The target was dynein light chain roadblock-type 2-like from Tachyglossus aculeatus.

Target sequence: MTARTLRRLWFHRRVVGVMVISADGTPIKKNLLYPATVQYAKHLHHLIELAQYAVKEFNPQDALNLLRIATEKYEILVIPAKEYLLVVLQDPYD

Starting nanobody, numbered sequentially along the chain: EVQLVESGGGLVQPGGSLRLSCTTSTSIRDFIFMGWYRQAPGKQRELVASIFAGGNTYYADSMKGRFTISRDNARNTVFLEMNNLTTEDTAVYYCNAFGVEDEDGFEDYWGQGTQVTVSS

The two are predicted to dock like this:
Amino acid sequence: MTARTLRRLWFHRRVVGVMVISADGTPIKKNLLYPATVQYAKHLHHLIELAQYAVKEFNPQDALNLLRIATEKYEILVIPAKEYLLVVLQDPYD
Amino acid sequence: EVQLVESGGGLVQPGGSLRLSCTTSTSIRDFIFMGWYRQAPGKQRELVASIFAGGNTYYADSMKGRFTISRDNARNTVFLEMNNLTTEDTAVYYCNAFGVEDEDGFEDYWGQGTQVTVSS
């Protein structure tokens, strides 16, 4: 995914948190309105691995670009990077 | 290469004020957020304040009401105004910028730091 495409995501909706998760599931960077969100880093890491597996089972020539989780309180974007996961929390799900 | 240059640190008496500046070599609109961290001797680096690309700001609880983060997009500069300083605020203050790159992932940039010393 290009930087231009990624930047459009946060210009559409207010970002209320960012977390970077290392390959072993450890949070290595956090800037969060909701500090308790850090406790979910291991769960999000596991969930992205399952999503990547499911995408490849559906089509081996495909790859997961973005996992979007919409909850009643916010949207969670999980973006696989080279050796990290970028997690973006957005408040403006209306 | 992205470079972050901090300035405005120094020695100040308790109750005093300082304004820190961080100037970037590129447009600050290219970052998802910028912010200030600090590290006192023997302690871990901690978040002080951040400002996101959309302009919304966040502060650590211990800085609430005393510190203000702001930016000047035209000058590629982020500021931290610090008021009512105490000796507990003595630390090296680091400017931080977090951005995205095409296909290579994400970049985490740090300045060299500026010393703030609050004398007793």

All structures and binding effects described here were computed, and would need confirmation by experiment.

In the first round, the D108Q variant was built from the starting nanobody, the initial reference, and was predicted to be much the weaker binder. Asp108, in CDR3, had lain against the target's Lys29 and formed a salt bridge with it, whereas the variant could not be placed reliably on the target. Glutamine can hydrogen-bond but is uncharged, suggesting that the negative charge mattered.

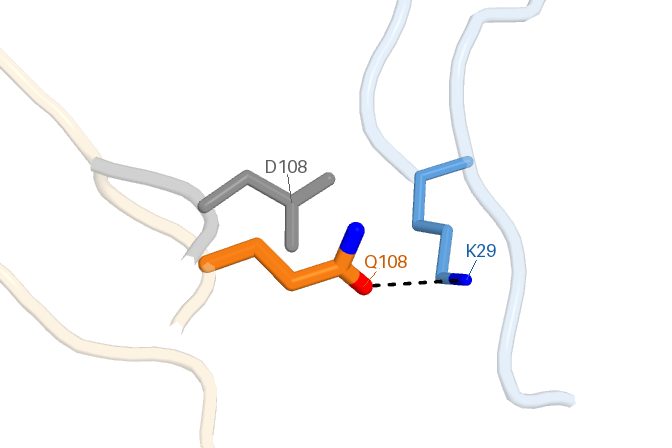
D108Q beside target Lys29, with the old side chain gray, the new one orange and the target blue. Here and below, any dashes link polar atoms that lie close in one sampled model; the description keeps to bonds found in a majority of the models.

The predicted effect of I32T/D108G was to reduce binding sharply, with no dependable bound structure. Threonine put a smaller, polar group in CDR1 where Ile32 had touched target Trp10 and Val18, while glycine removed the partner of target Lys29. The lost charge might have sufficed, so the cost of threonine remained unknown.

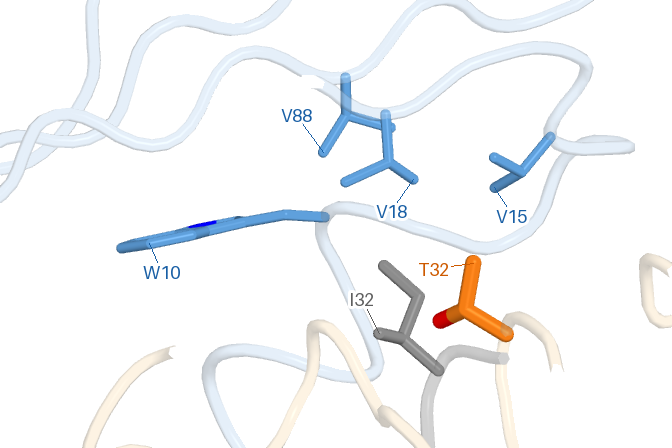
I32T among target Trp10, Val15, Val18 and Val88.

D30S, also in CDR1, left predicted binding essentially unmoved. Asp30 had only grazed target Arg7, to which Ser30 made a backbone hydrogen bond; elsewhere, the nanobody's Asp102 lost its bond to the backbone of target Ala3. The gain and loss may have offset each other, and the reference was retained.

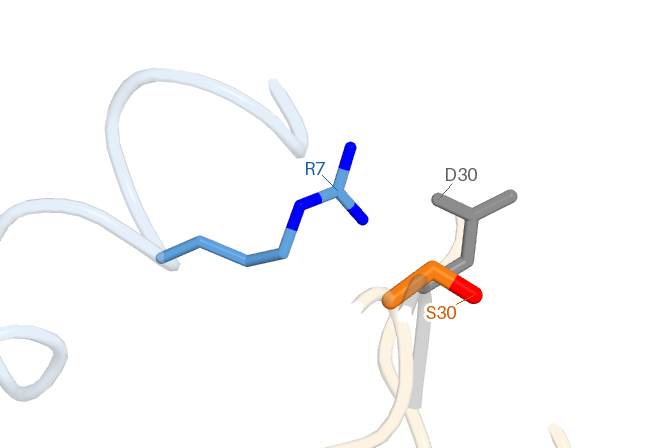
D30S next to target Arg7.

The F52H variant was expected to bind less tightly than the reference. Phe52, in CDR2, had rested on Val15, Gly17 and Asn31 of the target, but with histidine the binding mode became uncertain. A smaller, more polar ring probably suited this partly hydrophobic strand surface less well.

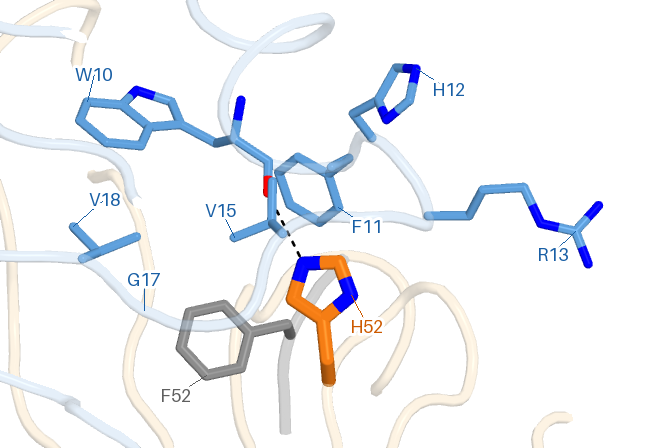
F52H near target Trp10, Val15, Gly17 and Val18.

Introducing E101I into CDR3 gave steady predicted binding. Both glutamate and isoleucine merely brushed target Ala3, so the added hydrophobic surface apparently had little to cover. The nanobody's Asp104 gained contact with target Lys82, while its Phe98 left target Leu86 and its Asp102 lost the bond to Ala3. The substitution was not kept.

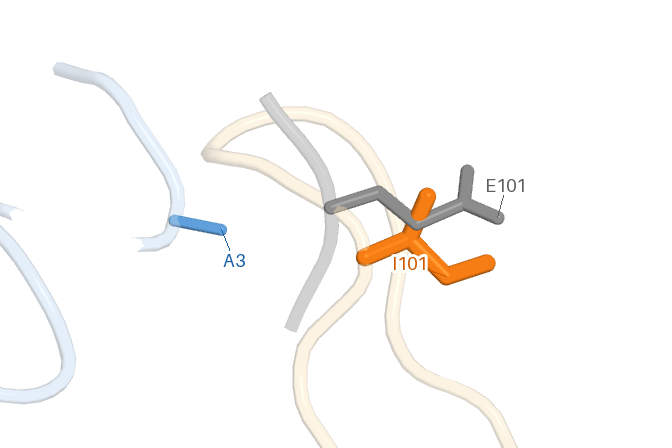
E101I beside target Ala3.

The F52Y variant, again built from the starting nanobody, was modelled as neither stronger nor weaker. Tyrosine kept the contact with target Val15, lost that with Gly17, and hydrogen-bonded to Asn31, including its backbone. Preserving the six-membered ring seemed sufficient, with the new bonds perhaps compensating for reduced packing. Phenylalanine stayed in the reference.

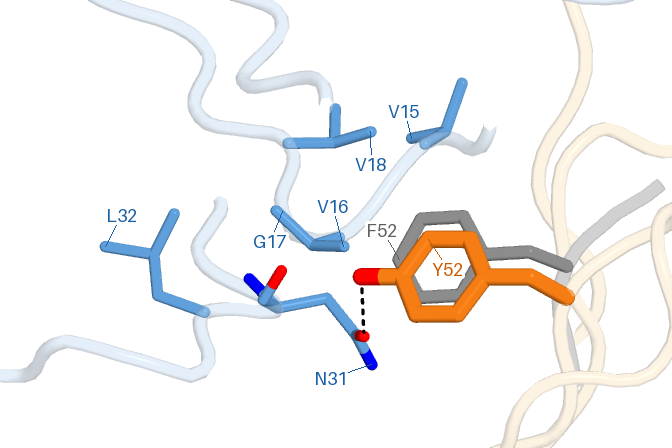
F52Y against target Val15 to Val18, Asn31 and Leu32.

The computed effect of N56T/D108S was a steep fall in binding, and the complex could not be modelled with confidence. Asn56, in CDR2, had contacted target Arg14 and hydrogen-bonded to the backbone of Val15. Threonine could not be judged separately, because serine also removed the salt bridge to target Lys29. Every variant lacking Asp108 had now fared badly.

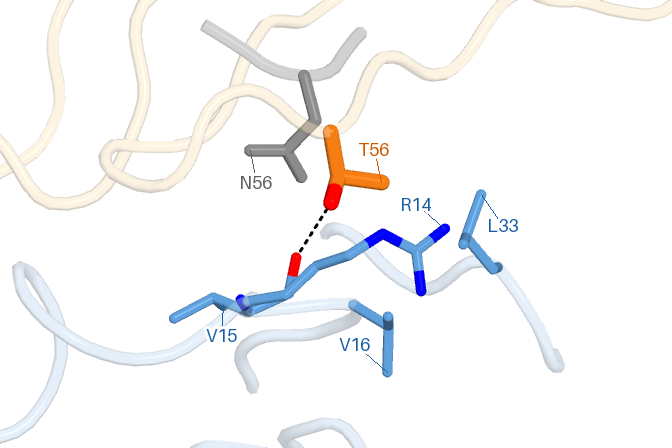
N56T near target Arg14, Val15, Val16 and Leu33.

D102L/D104S, which removed two acidic side chains from CDR3, impaired predicted binding. Asp102 had touched target Thr2 and bonded to the backbone of Ala3, whereas Asp104 had no consistent partner; the variant's position on the target was unresolved. Aspartate is well suited to the exposed backbone amides at the start of a helix, and leucine is not, but neither substitution was tested alone.

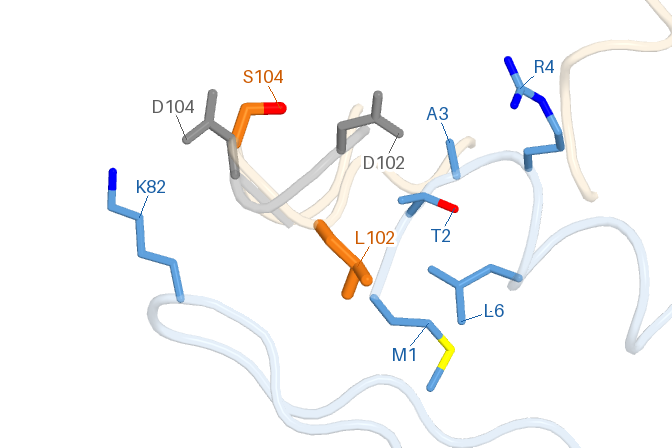
D102L/D104S laid onto the earlier design's pose, near target Met1 to Arg4, Leu6 and Lys82.

The F106N variant was expected to hold the target less tightly than the reference, and yielded no trustworthy complex. Phe106 had made no persistent contact with the target, so the contacts did not explain this result. Its ring may have supported the shape of CDR3 in a way that a small, polar side chain could not.

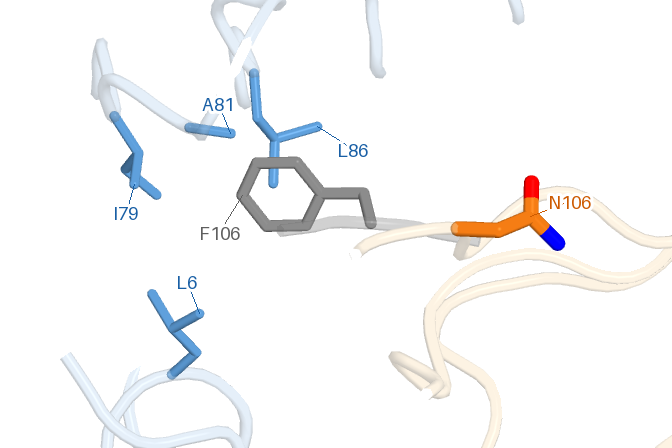
F106N laid onto the earlier design's pose, near target Leu6, Ile79, Ala81 and Leu86.

Introducing Y58S/D104P produced tighter predicted binding, and this variant became the reference. In CDR2, Ser58 still touched target Leu33, as tyrosine had. In CDR3, Pro104 settled against target Leu6, Ile79 and Ala81, where aspartate had found no lasting contact. Proline plausibly offered a compact nonpolar surface to this hydrophobic patch while stiffening the loop, although the gain could be assigned only to the pair.

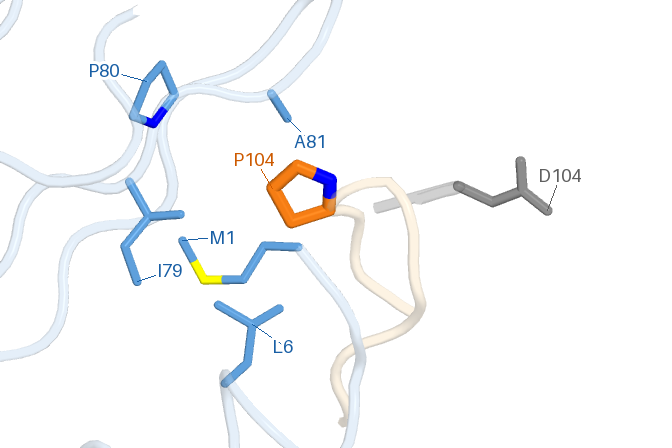
D104P, with the old binder laid onto the new pose, near target Met1, Leu6 and Ile79 to Ala81.

The F106G variant was built from this new reference and was computed to be a far weaker binder. Phe106 by now lay against target Val20 and Tyr84, and without its side chain no reliable binding mode emerged. Glycine would both remove that packing and loosen the loop. Together with the asparagine result, this suggested a need for a bulky hydrophobic residue.

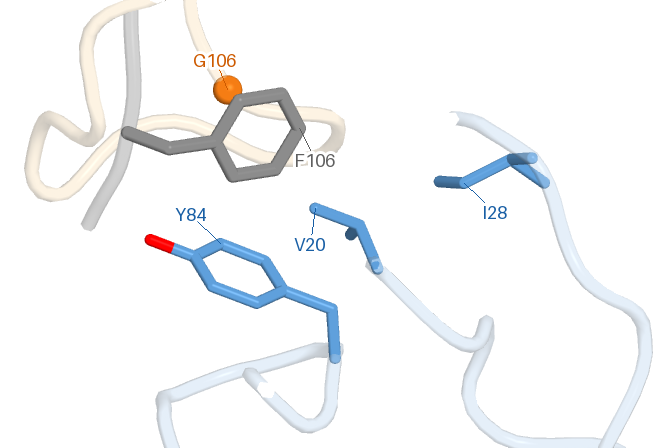
F106G near target Val20, Ile28 and Tyr84.

The effect of N56V was to improve predicted binding, and it was carried forward. Valine gave up asparagine's hydrogen bond to the backbone of target Val15, but kept the contact with Arg14 and added one with Val16. The nanobody's Ala53 now formed a main-chain hydrogen bond with Val15, and its Asp30 met target Arg7. Nonpolar packing thus appeared to have been gained without leaving the Val15 backbone unpaired.

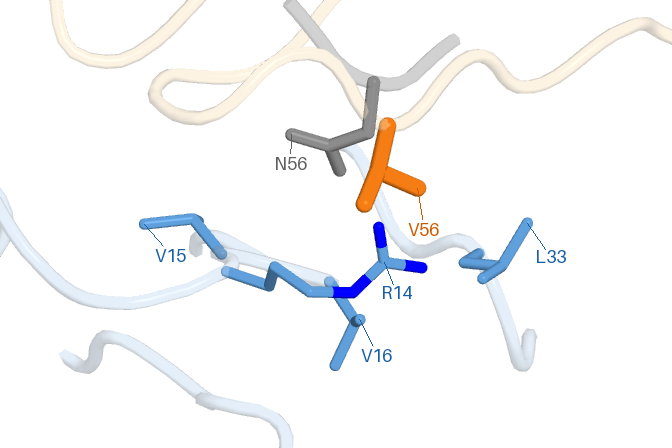
N56V beside target Arg14, Val15, Val16 and Leu33.

S50L, in CDR2, severely impaired predicted binding. Ser50 had hydrogen-bonded to target Asn31, which leucine could only press against. New contacts appeared, including the nanobody's Arg29 with target Phe11, but CDR3 lost several: Asp102 with target Thr2, Phe106 with Val20, and the main-chain bond from Glu103 to Met1. The bulkier side chain probably deprived Asn31 of a polar partner and disturbed the fit further away.

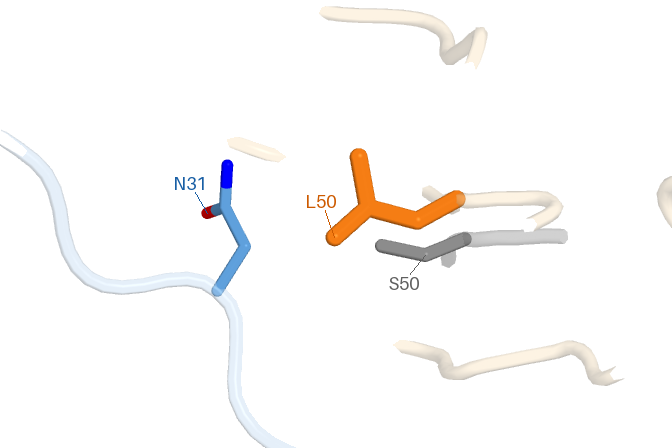
S50L against target Asn31.

The F52L variant was expected to bind far less tightly than the reference. Leucine retained the contacts of Phe52 with target Val15, Val16, Gly17 and Asn31 and even reached Val18, but the nanobody shifted on the target. Its Ile32 moved from target Trp10 to Phe11, its Val56 left Arg14, and its Ala53 lost the bond to Val15, despite new backbone bonds to Asn31 elsewhere. Taken with histidine and tyrosine, this implied that a flat, six-membered aromatic ring seated CDR2 best, and that hydrophobicity alone was insufficient.

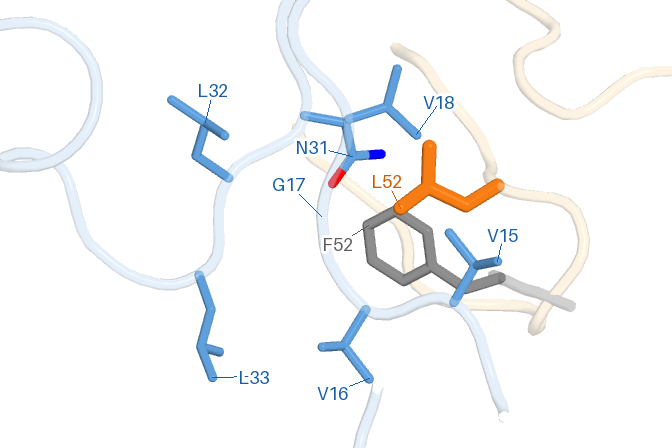
F52L against target Val15 to Val18 and Asn31 to Leu33.

Introducing I32F/P104D led to much looser predicted binding. Ile32 had touched target Trp10, Val15 and Val18, whereas phenylalanine reached only Val18 and Leu86. Asp104 formed a salt bridge with target Lys82 but abandoned proline's patch of Leu6, Ile79 and Ala81. The nanobody's Ala53, Val100 and Asp102 also lost interactions with target Val15, Trp10 and Thr2, respectively. An oversized ring, the loss of proline, or both could have been responsible.

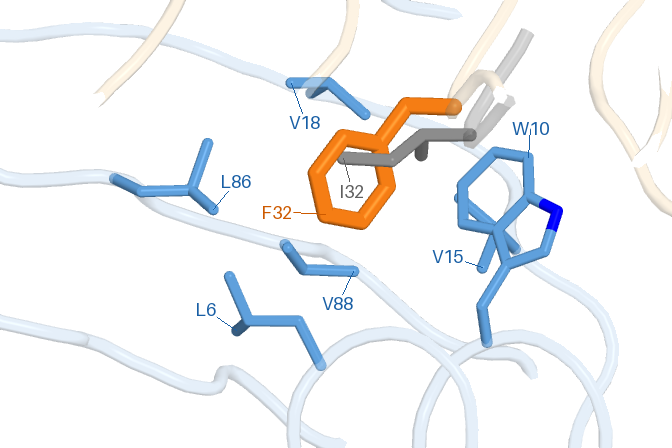
I32F among target Leu6, Trp10, Val15, Val18, Leu86 and Val88.

The I32L variant was built from the reference carrying N56V, Y58S and D104P, and was predicted to be the stronger binder. Leucine kept the contacts with target Trp10 and Val18 and exchanged Val15 for Leu86 and Val88. The nanobody's Ala53 now lay against Val15, and its Phe52 gained contact with the target's Leu32. Leucine matches isoleucine in size but branches further from the backbone, which probably fitted this hydrophobic pocket better. The substitution was retained.

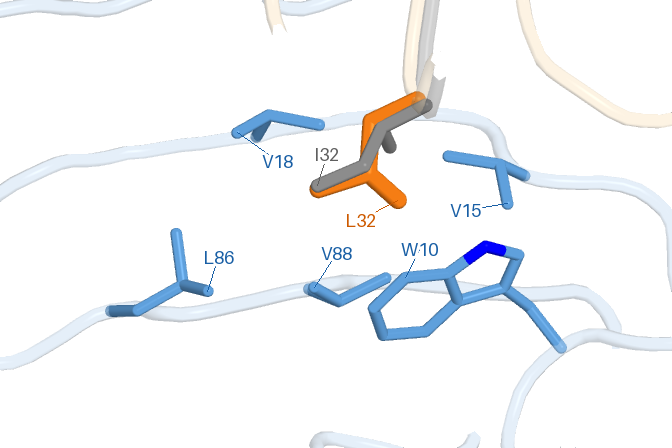
I32L among target Trp10, Val15, Val18, Leu86 and Val88.

The best design overall therefore combined I32L, N56V, Y58S and D104P. It was predicted to bind far better than the starting nanobody, through a confidently modelled interface.

Final sequence: EVQLVESGGGLVQPGGSLRLSCTTSTSIRDFLFMGWYRQAPGKQRELVASIFAGGVTSYADSMKGRFTISRDNARNTVFLEMNNLTTEDTAVYYCNAFGVEDEPGFEDYWGQGTQVTVSS

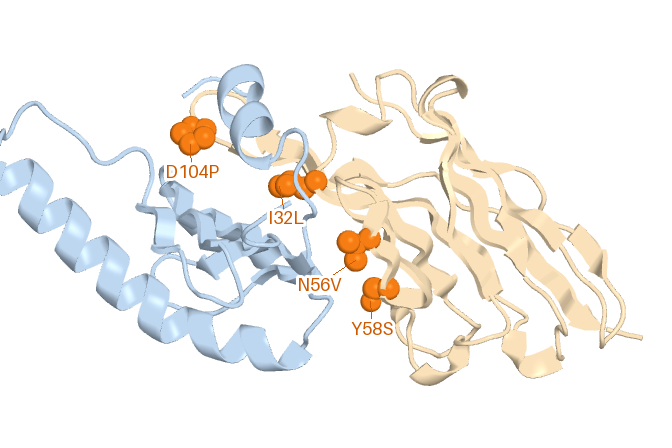
The final complex, with the target pale blue, the nanobody pale orange and the side chains that differ from the start as orange spheres.

Taken together, the predictions favored a binder that covered the target's hydrophobic helix and strand surfaces with closely fitted side chains. In CDR1, this meant leucine at position 32, against target Trp10, Val18, Leu86 and Val88. In CDR2, it meant phenylalanine, or comparably tyrosine, at 52 and valine at 56, along target Arg14 to Gly17. In CDR3, it meant Phe106 against target Val20 and Tyr84, and Pro104, gained together with Ser58, against target Leu6, Ile79 and Ala81. The nanobody's Phe33, Phe98 and Val100 completed this surface but were never varied.

The favored polar residues had specific partners: the nanobody's Asp108 with target Lys29, its small Ser50 with target Asn31 and, less certainly, its Asp102 with the backbone of target Ala3. Positions 30 and 101 tolerated the substitutions tried. The predictions argued against removing the charge at 108, placing a bulky nonpolar residue at 50, exchanging the ring at 52 for histidine or leucine, or shrinking the side chain at 106.